# Side-chain swaps in a nanobody against a DUF1508 protein

The target is a DUF1508 domain-containing protein from Rhizocola hellebori, possibly just one domain of it. The binder is a 116-residue nanobody, numbered sequentially along its chain.

Target sequence: MAGIGPTGWTLEGRWWNGAYGRIARRDMWLYTNGYVWRVEARQGDGDAAVWSKQFTSEQLARELAAQMMARSGDQWRDLTSLVQSPPTAGR

Starting nanobody: QVQLQESGGGLVQPGGSLRLSCAASGDIRSIDFIGWYRQSPGKQRELVATISNGGFAFHVYSVKGRFTISRENAKNAWYLQMNSLKPEDTGVYYCHAELKGNRESWGQGTQVTVSS

This is the structural model for those sequences.
Amino acid sequence: MAGIGPTGWTLEGRWWNGAYGRIARRDMWLYTNGYVWRVEARQGDGDAAVWSKQFTSEQLARELAAQMMARSGDQWRDLTSLVQSPPTAGR
Amino acid sequence: QVQLQESGGGLVQPGGSLRLSCAASGDIRSIDFIGWYRQSPGKQRELVATISNGGFAFHVYSVKGRFTISRENAKNAWYLQMNSLKPEDTGVYYCHAELKGNRESWGQGTQVTVSS
């Protein structure tokens, strides 16, 4: 589970609202440790989530993230495959 | 360090309505989500609805269109308006706070019984 996120957690999704800057940029992160699913909303380049919500159901976690993105009115882009690539720095 | 107190449960006929209230005290700024969970006899506690600190509301499919979670802007209080109640909505309803640092707090629960 080394790479992205807490020990024992893996990134399963990341989306970006397509905006730039510390006020307008939003990202959604989805993590799991195998039995808990965590959705995080982020703003700009801040070091903490604006909010975090945990579920025991992958389906509910993904549904909440999708509803949040749909209600924002932004054109969200799926960055998951880009951020799941192995790190290149420090190898 | 968040305390939650539910109220508003009771006995109601099918098709009826109830409004649950949750009052919070303590470190309110640590709250990311307030939600309602319910537990029927012999079953696991399940999410019903939750609302973020920014006002984004989420309802599970089985209650969408019938239940509405909301926050009273001037108070540290949250509500679950339950309309078109069905017998399968019967259970103990718990207010839940999801806090920063992946901590949580629970109320003691309020009984909702939907029976003819």

The target's site has a strand part (W51, S52, K53, F55) and a helical part (L60, E63, L64, Q67, M68, R71). All structures and binding outcomes here are computed, and nothing has been measured. Each step makes its swaps in the best design so far, initially the starting nanobody, and is compared with it.

Step 1. The swaps are F33V and A57Y. In CDR1, F33 rests against the target's W51, S52, K53 and L64, while A57 in CDR2 only grazes Q67 and R71. In this variant, the predicted interaction is greatly weakened. No reliable pose emerges. Valine may be too small to replace the ring, though the bulky tyrosine could also be responsible.

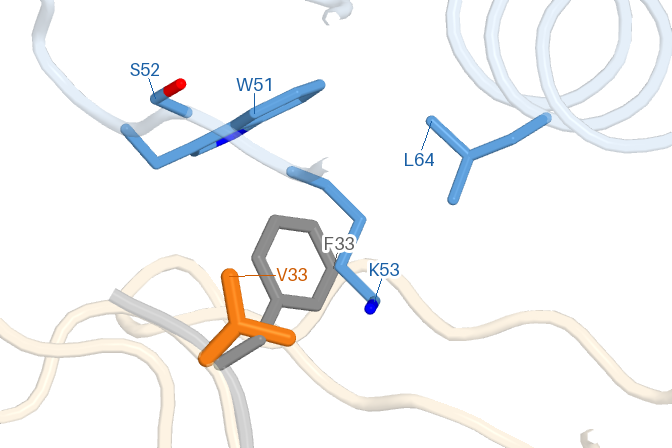
F33V overlaid on the earlier pose near W51, S52, K53 and L64, with the old side chain gray, the new one orange and target residues blue. Here and below, any dashes link polar atoms that lie close in one sampled model; the description keeps to bonds found in a majority of the models.

Step 2. F33W and A57P change the same two positions, with the same starting contacts. This variant is predicted to bind more strongly, and both swaps are carried forward. W33 packs against the target's W51, K53 and L64 and hydrogen-bonds to the S52 backbone, while P57 leans on R71. The binder's F56 gains W51, F58 gains F55, and the H59 backbone bonds to Q67, although D32 loses its contacts and Y37 its bond to K53. Tryptophan offers a broad ring with a hydrogen-bond donor, and proline may steady the loop, so either could help.

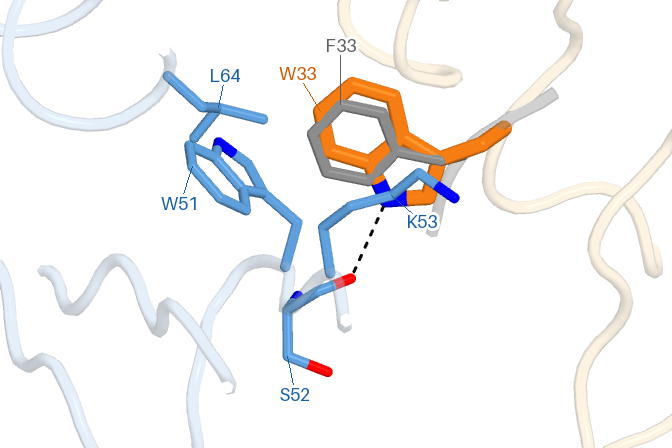
F33W beside the target's W51, S52, K53 and L64.

Step 3. W33M and P57A replace the ring lying on the target's W51, K53 and L64 and the proline touching R71. As far as binding goes, the pair is predicted to be highly detrimental. The model cannot place the binder reliably. Alanine was tolerated in the starting design, which casts suspicion on methionine, a flexible side chain with no ring or hydrogen-bond donor.

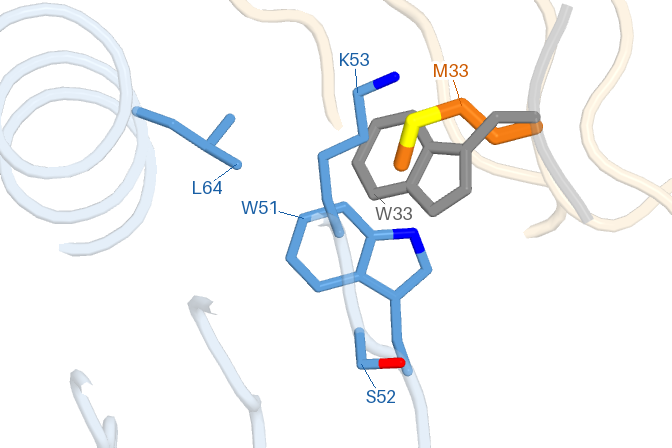
W33M with the target's W51, S52, K53 and L64.

Step 4. F56L and F58D both fall in CDR2. F56 contacts the target's W51, L64, Q67, M68 and R71, and F58 contacts F55, E63, L64 and Q67. Introduced together, the swaps are expected to impair binding severely. There is no convincing pose. Leucine offers less surface, and aspartate would put a negative charge near the target's L64 and E63.

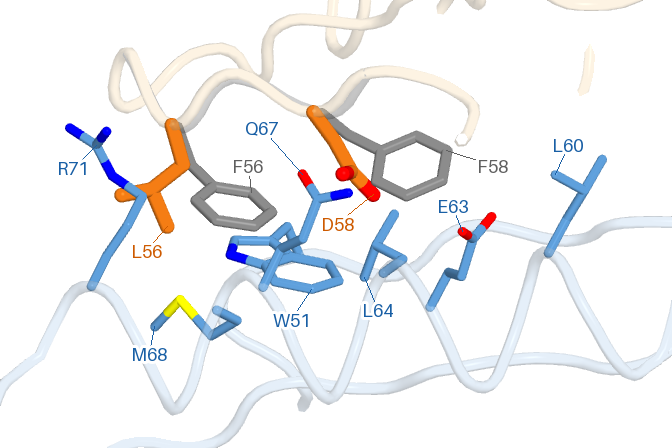
F56L and F58D overlaid on the earlier pose, near the target's W51, L64 and Q67.

Step 5. P57V replaces the proline against the target's R71, and E98D shortens the CDR3 residue salt-bridged to K53. The binder's modelled hold loosens sharply. D98 keeps the bridge, but V57 hardly reaches R71. The contacts that F56, F58 and H59 gained in step 2 disappear, while D32 returns to the target's W51. This suggests that proline helps position CDR2, although the shorter acid may contribute.

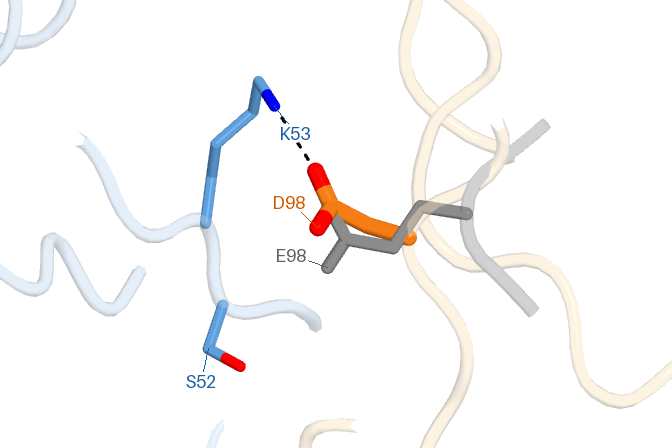
E98D beside the target's S52 and K53.

Step 6. P57F and F58Y alter the neighbors that touch the target's R71 and its F55, E63, L64 and Q67, respectively. The predicted interaction is much weaker. F57 packs against R71 and bonds to it through the backbone. Y58 hydrogen-bonds to E63 and trades F55 for L60, and F56 picks up the target's V50. However, W33 leaves L64, and the binder's V60 leaves the target's L60. The new bonds may not make up for the disturbed nonpolar packing.

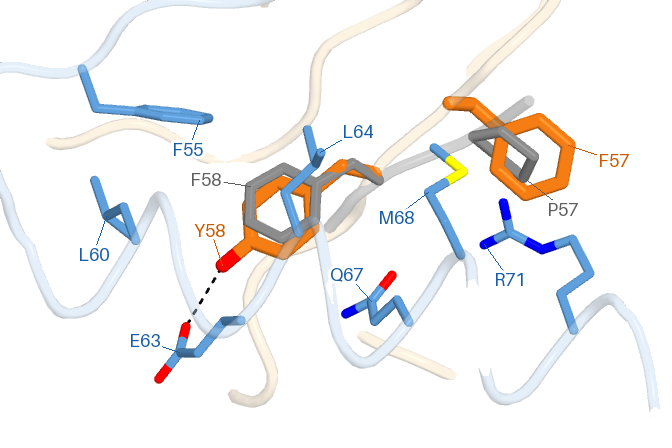
P57F and F58Y among the target's F55, L60, E63, L64, Q67 and R71.

Step 7. F56V replaces the ring spanning the target's W51, L64, Q67, M68 and R71, and H59S changes a CDR2 residue whose backbone bonds to Q67. The variant is expected to bind less strongly. S59 preserves that bond and P57 adds a backbone bond to R71, but V56 touches only M68. Lost packing at 56 is the likelier cause.

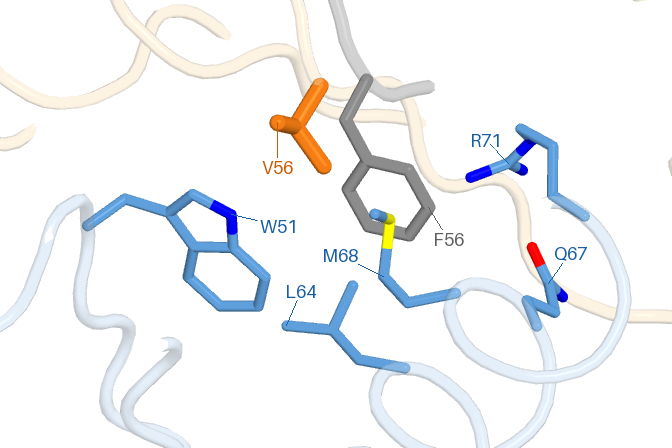
F56V with the target's W51, L64, Q67, M68 and R71.

Step 8. W33V and F56V exchange two rings that both contact the target's W51 and L64. For predicted binding, the combination is very detrimental. No dependable pose is found. V56 still allowed one in step 7, so shrinking 33 as well probably removes too much of the shared nonpolar surface.

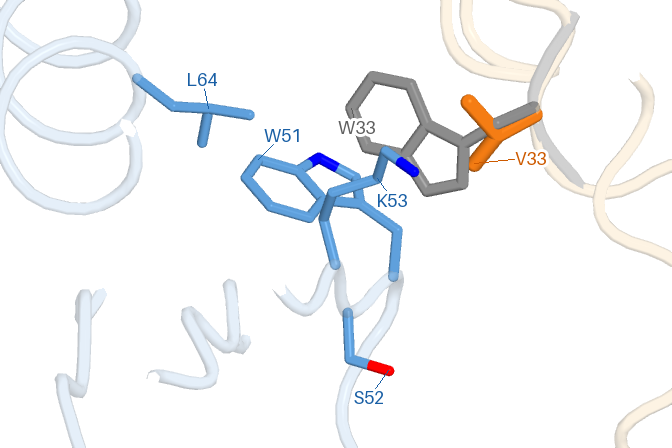
W33V overlaid on the earlier pose, near the target's W51, S52, K53 and L64.

Step 9. W33Y and F56W put different aromatics into those same positions over the target's W51 and L64. These swaps are computed to impair binding heavily. The binder has no trustworthy placement. Being aromatic seems insufficient: tyrosine positions its hydrogen-bond donor differently, and tryptophan may crowd position 56.

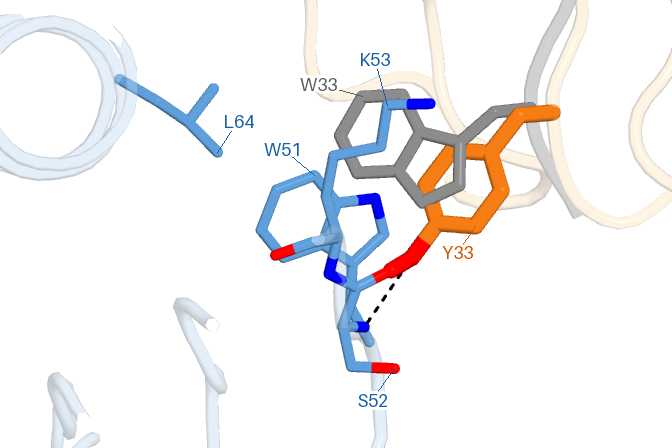
W33Y next to the target's W51, S52, K53 and L64.

Step 10. W33Y is now paired with F58K. W33 bonds to the target's S52 backbone, and F58 lies along F55, E63, L64 and Q67. The predicted hold loosens drastically. The pose is again uncertain. Lysine could in principle pair with E63, but it lacks a flat face for the nonpolar residues. Tyrosine at 33 may be equally at fault.

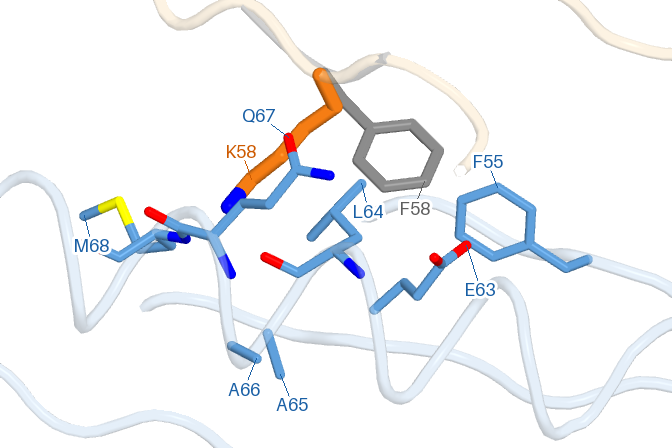
F58K overlaid on the earlier pose, near the target's F55, E63, L64 and Q67.

Step 11. P57F and F58T replace the proline on the target's R71 and the ring over L64 and its neighbors. The computed interaction is greatly weakened. No pose is well supported. Since F57 allowed one alongside Y58, the small, polar threonine probably costs additional packing.

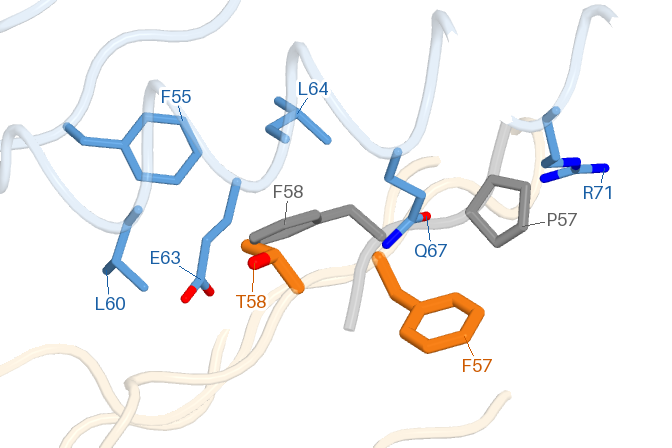
P57F and F58T with the target's F55, L60, E63, L64, Q67 and R71.

Step 12. F56P and P57E change the ring stretching from the target's W51 to R71 and the proline that also touches R71. The variant is predicted to bind less strongly. E57 forms a salt bridge and a backbone hydrogen bond with R71, but P56 retains only W51 and M68. W33 also loses L64, and the binder's V60 loses the target's L60. The charge pair apparently cannot offset the reduced packing.

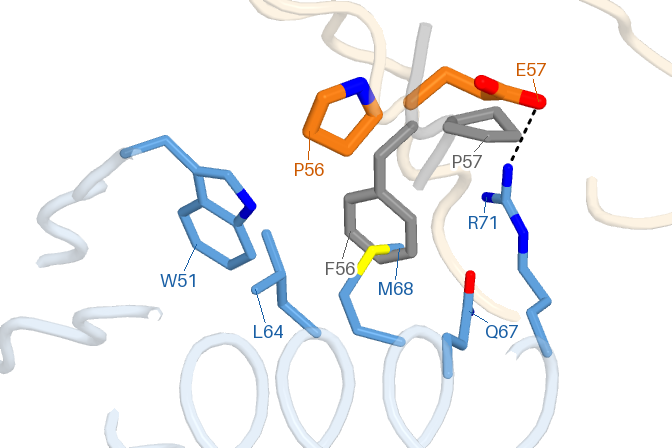
F56P and P57E near the target's W51, L64, Q67, M68 and R71.

Step 13. F58L and E98V replace the ring against the target's F55, E63, L64 and Q67 and the acid paired with K53. Their predicted effect on binding is strongly detrimental. The model settles on no clear pose. Valine cannot form a salt bridge and leucine covers less than phenylalanine, but the two effects cannot be separated.

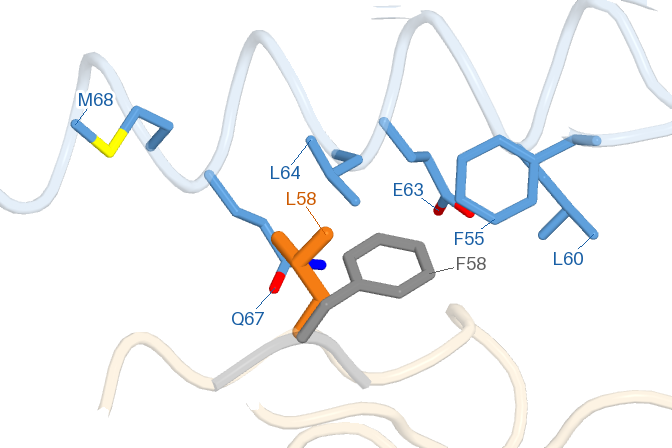
F58L overlaid on the earlier pose, near the target's F55, E63, L64 and Q67.

Step 14. F56Y and F58I change the two rings that share the target's L64 and Q67. Together they are predicted to impair binding badly. No credible pose results. The added hydroxyl may lack a partner, and branched isoleucine may fit poorly where a flat ring lay.

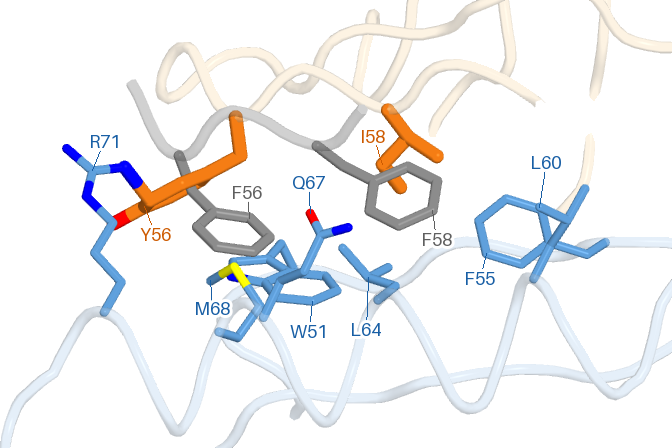
F56Y and F58I among the target's W51, F55, L64, Q67, M68 and R71.

Step 15. F58I comes with E98D, again changing the ring on the target's L64 and the partner of K53. The binder's expected hold loosens greatly. Its position is unresolved. D98 could still reach K53 in step 5, so isoleucine is the stronger suspect, though it is never tested alone.

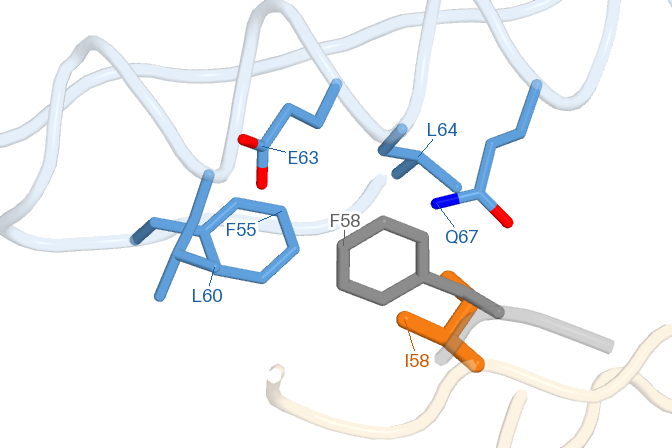
F58I beside the target's F55, L60, E63, L64 and Q67.

Step 16. D32K in CDR1 and S52E in CDR2 change two binder residues that have no consistent contact with the target. The predicted interaction is strengthened, and both swaps are kept. K32 just brushes the target's S52, and E52 packs against W51. A longer side chain at 52 may extend the covered surface, but these modest contacts do not clearly explain the gain or show which swap provides it.

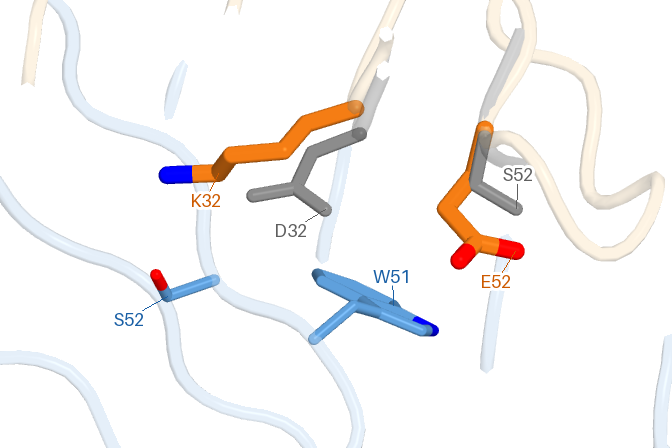
D32K and S52E near the target's W51 and S52.

The best design overall carries D32K, F33W, S52E and A57P. It is predicted to bind far better than the starting nanobody, although confidence in its interface is only moderate.

Final sequence: QVQLQESGGGLVQPGGSLRLSCAASGDIRSIKWIGWYRQSPGKQRELVATIENGGFPFHVYSVKGRFTISRENAKNAWYLQMNSLKPEDTGVYYCHAELKGNRESWGQGTQVTVSS

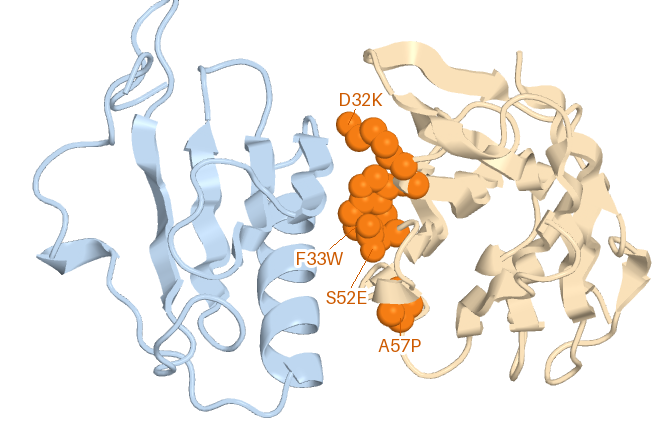
The whole final complex, with the target pale blue, the binder pale orange and side chains that differ from the start as orange spheres.

So what does this target want? The predictions favor three aromatic side chains gathered around its L64. Tryptophan at binder position 33 covers W51 and K53 and bonds to the S52 backbone. Phenylalanine at 56 spans W51 to M68 and R71, and phenylalanine at 58 covers F55, L60, E63 and Q67. The predictions also favor proline at 57, against R71, and a glutamate at 98 to pair with K53. The binder's H59 backbone and framework residues L47, V60, Y61 and K64 complete the interface.

Because every swap came in a pair, these preferences are inferences. Still, the predictions argue against smaller or charged replacements for the three rings, against assuming that aromatics are interchangeable, and against trading packing for an extra polar bond. They favor keeping that core intact and exploring its edge, as with K32 and E52.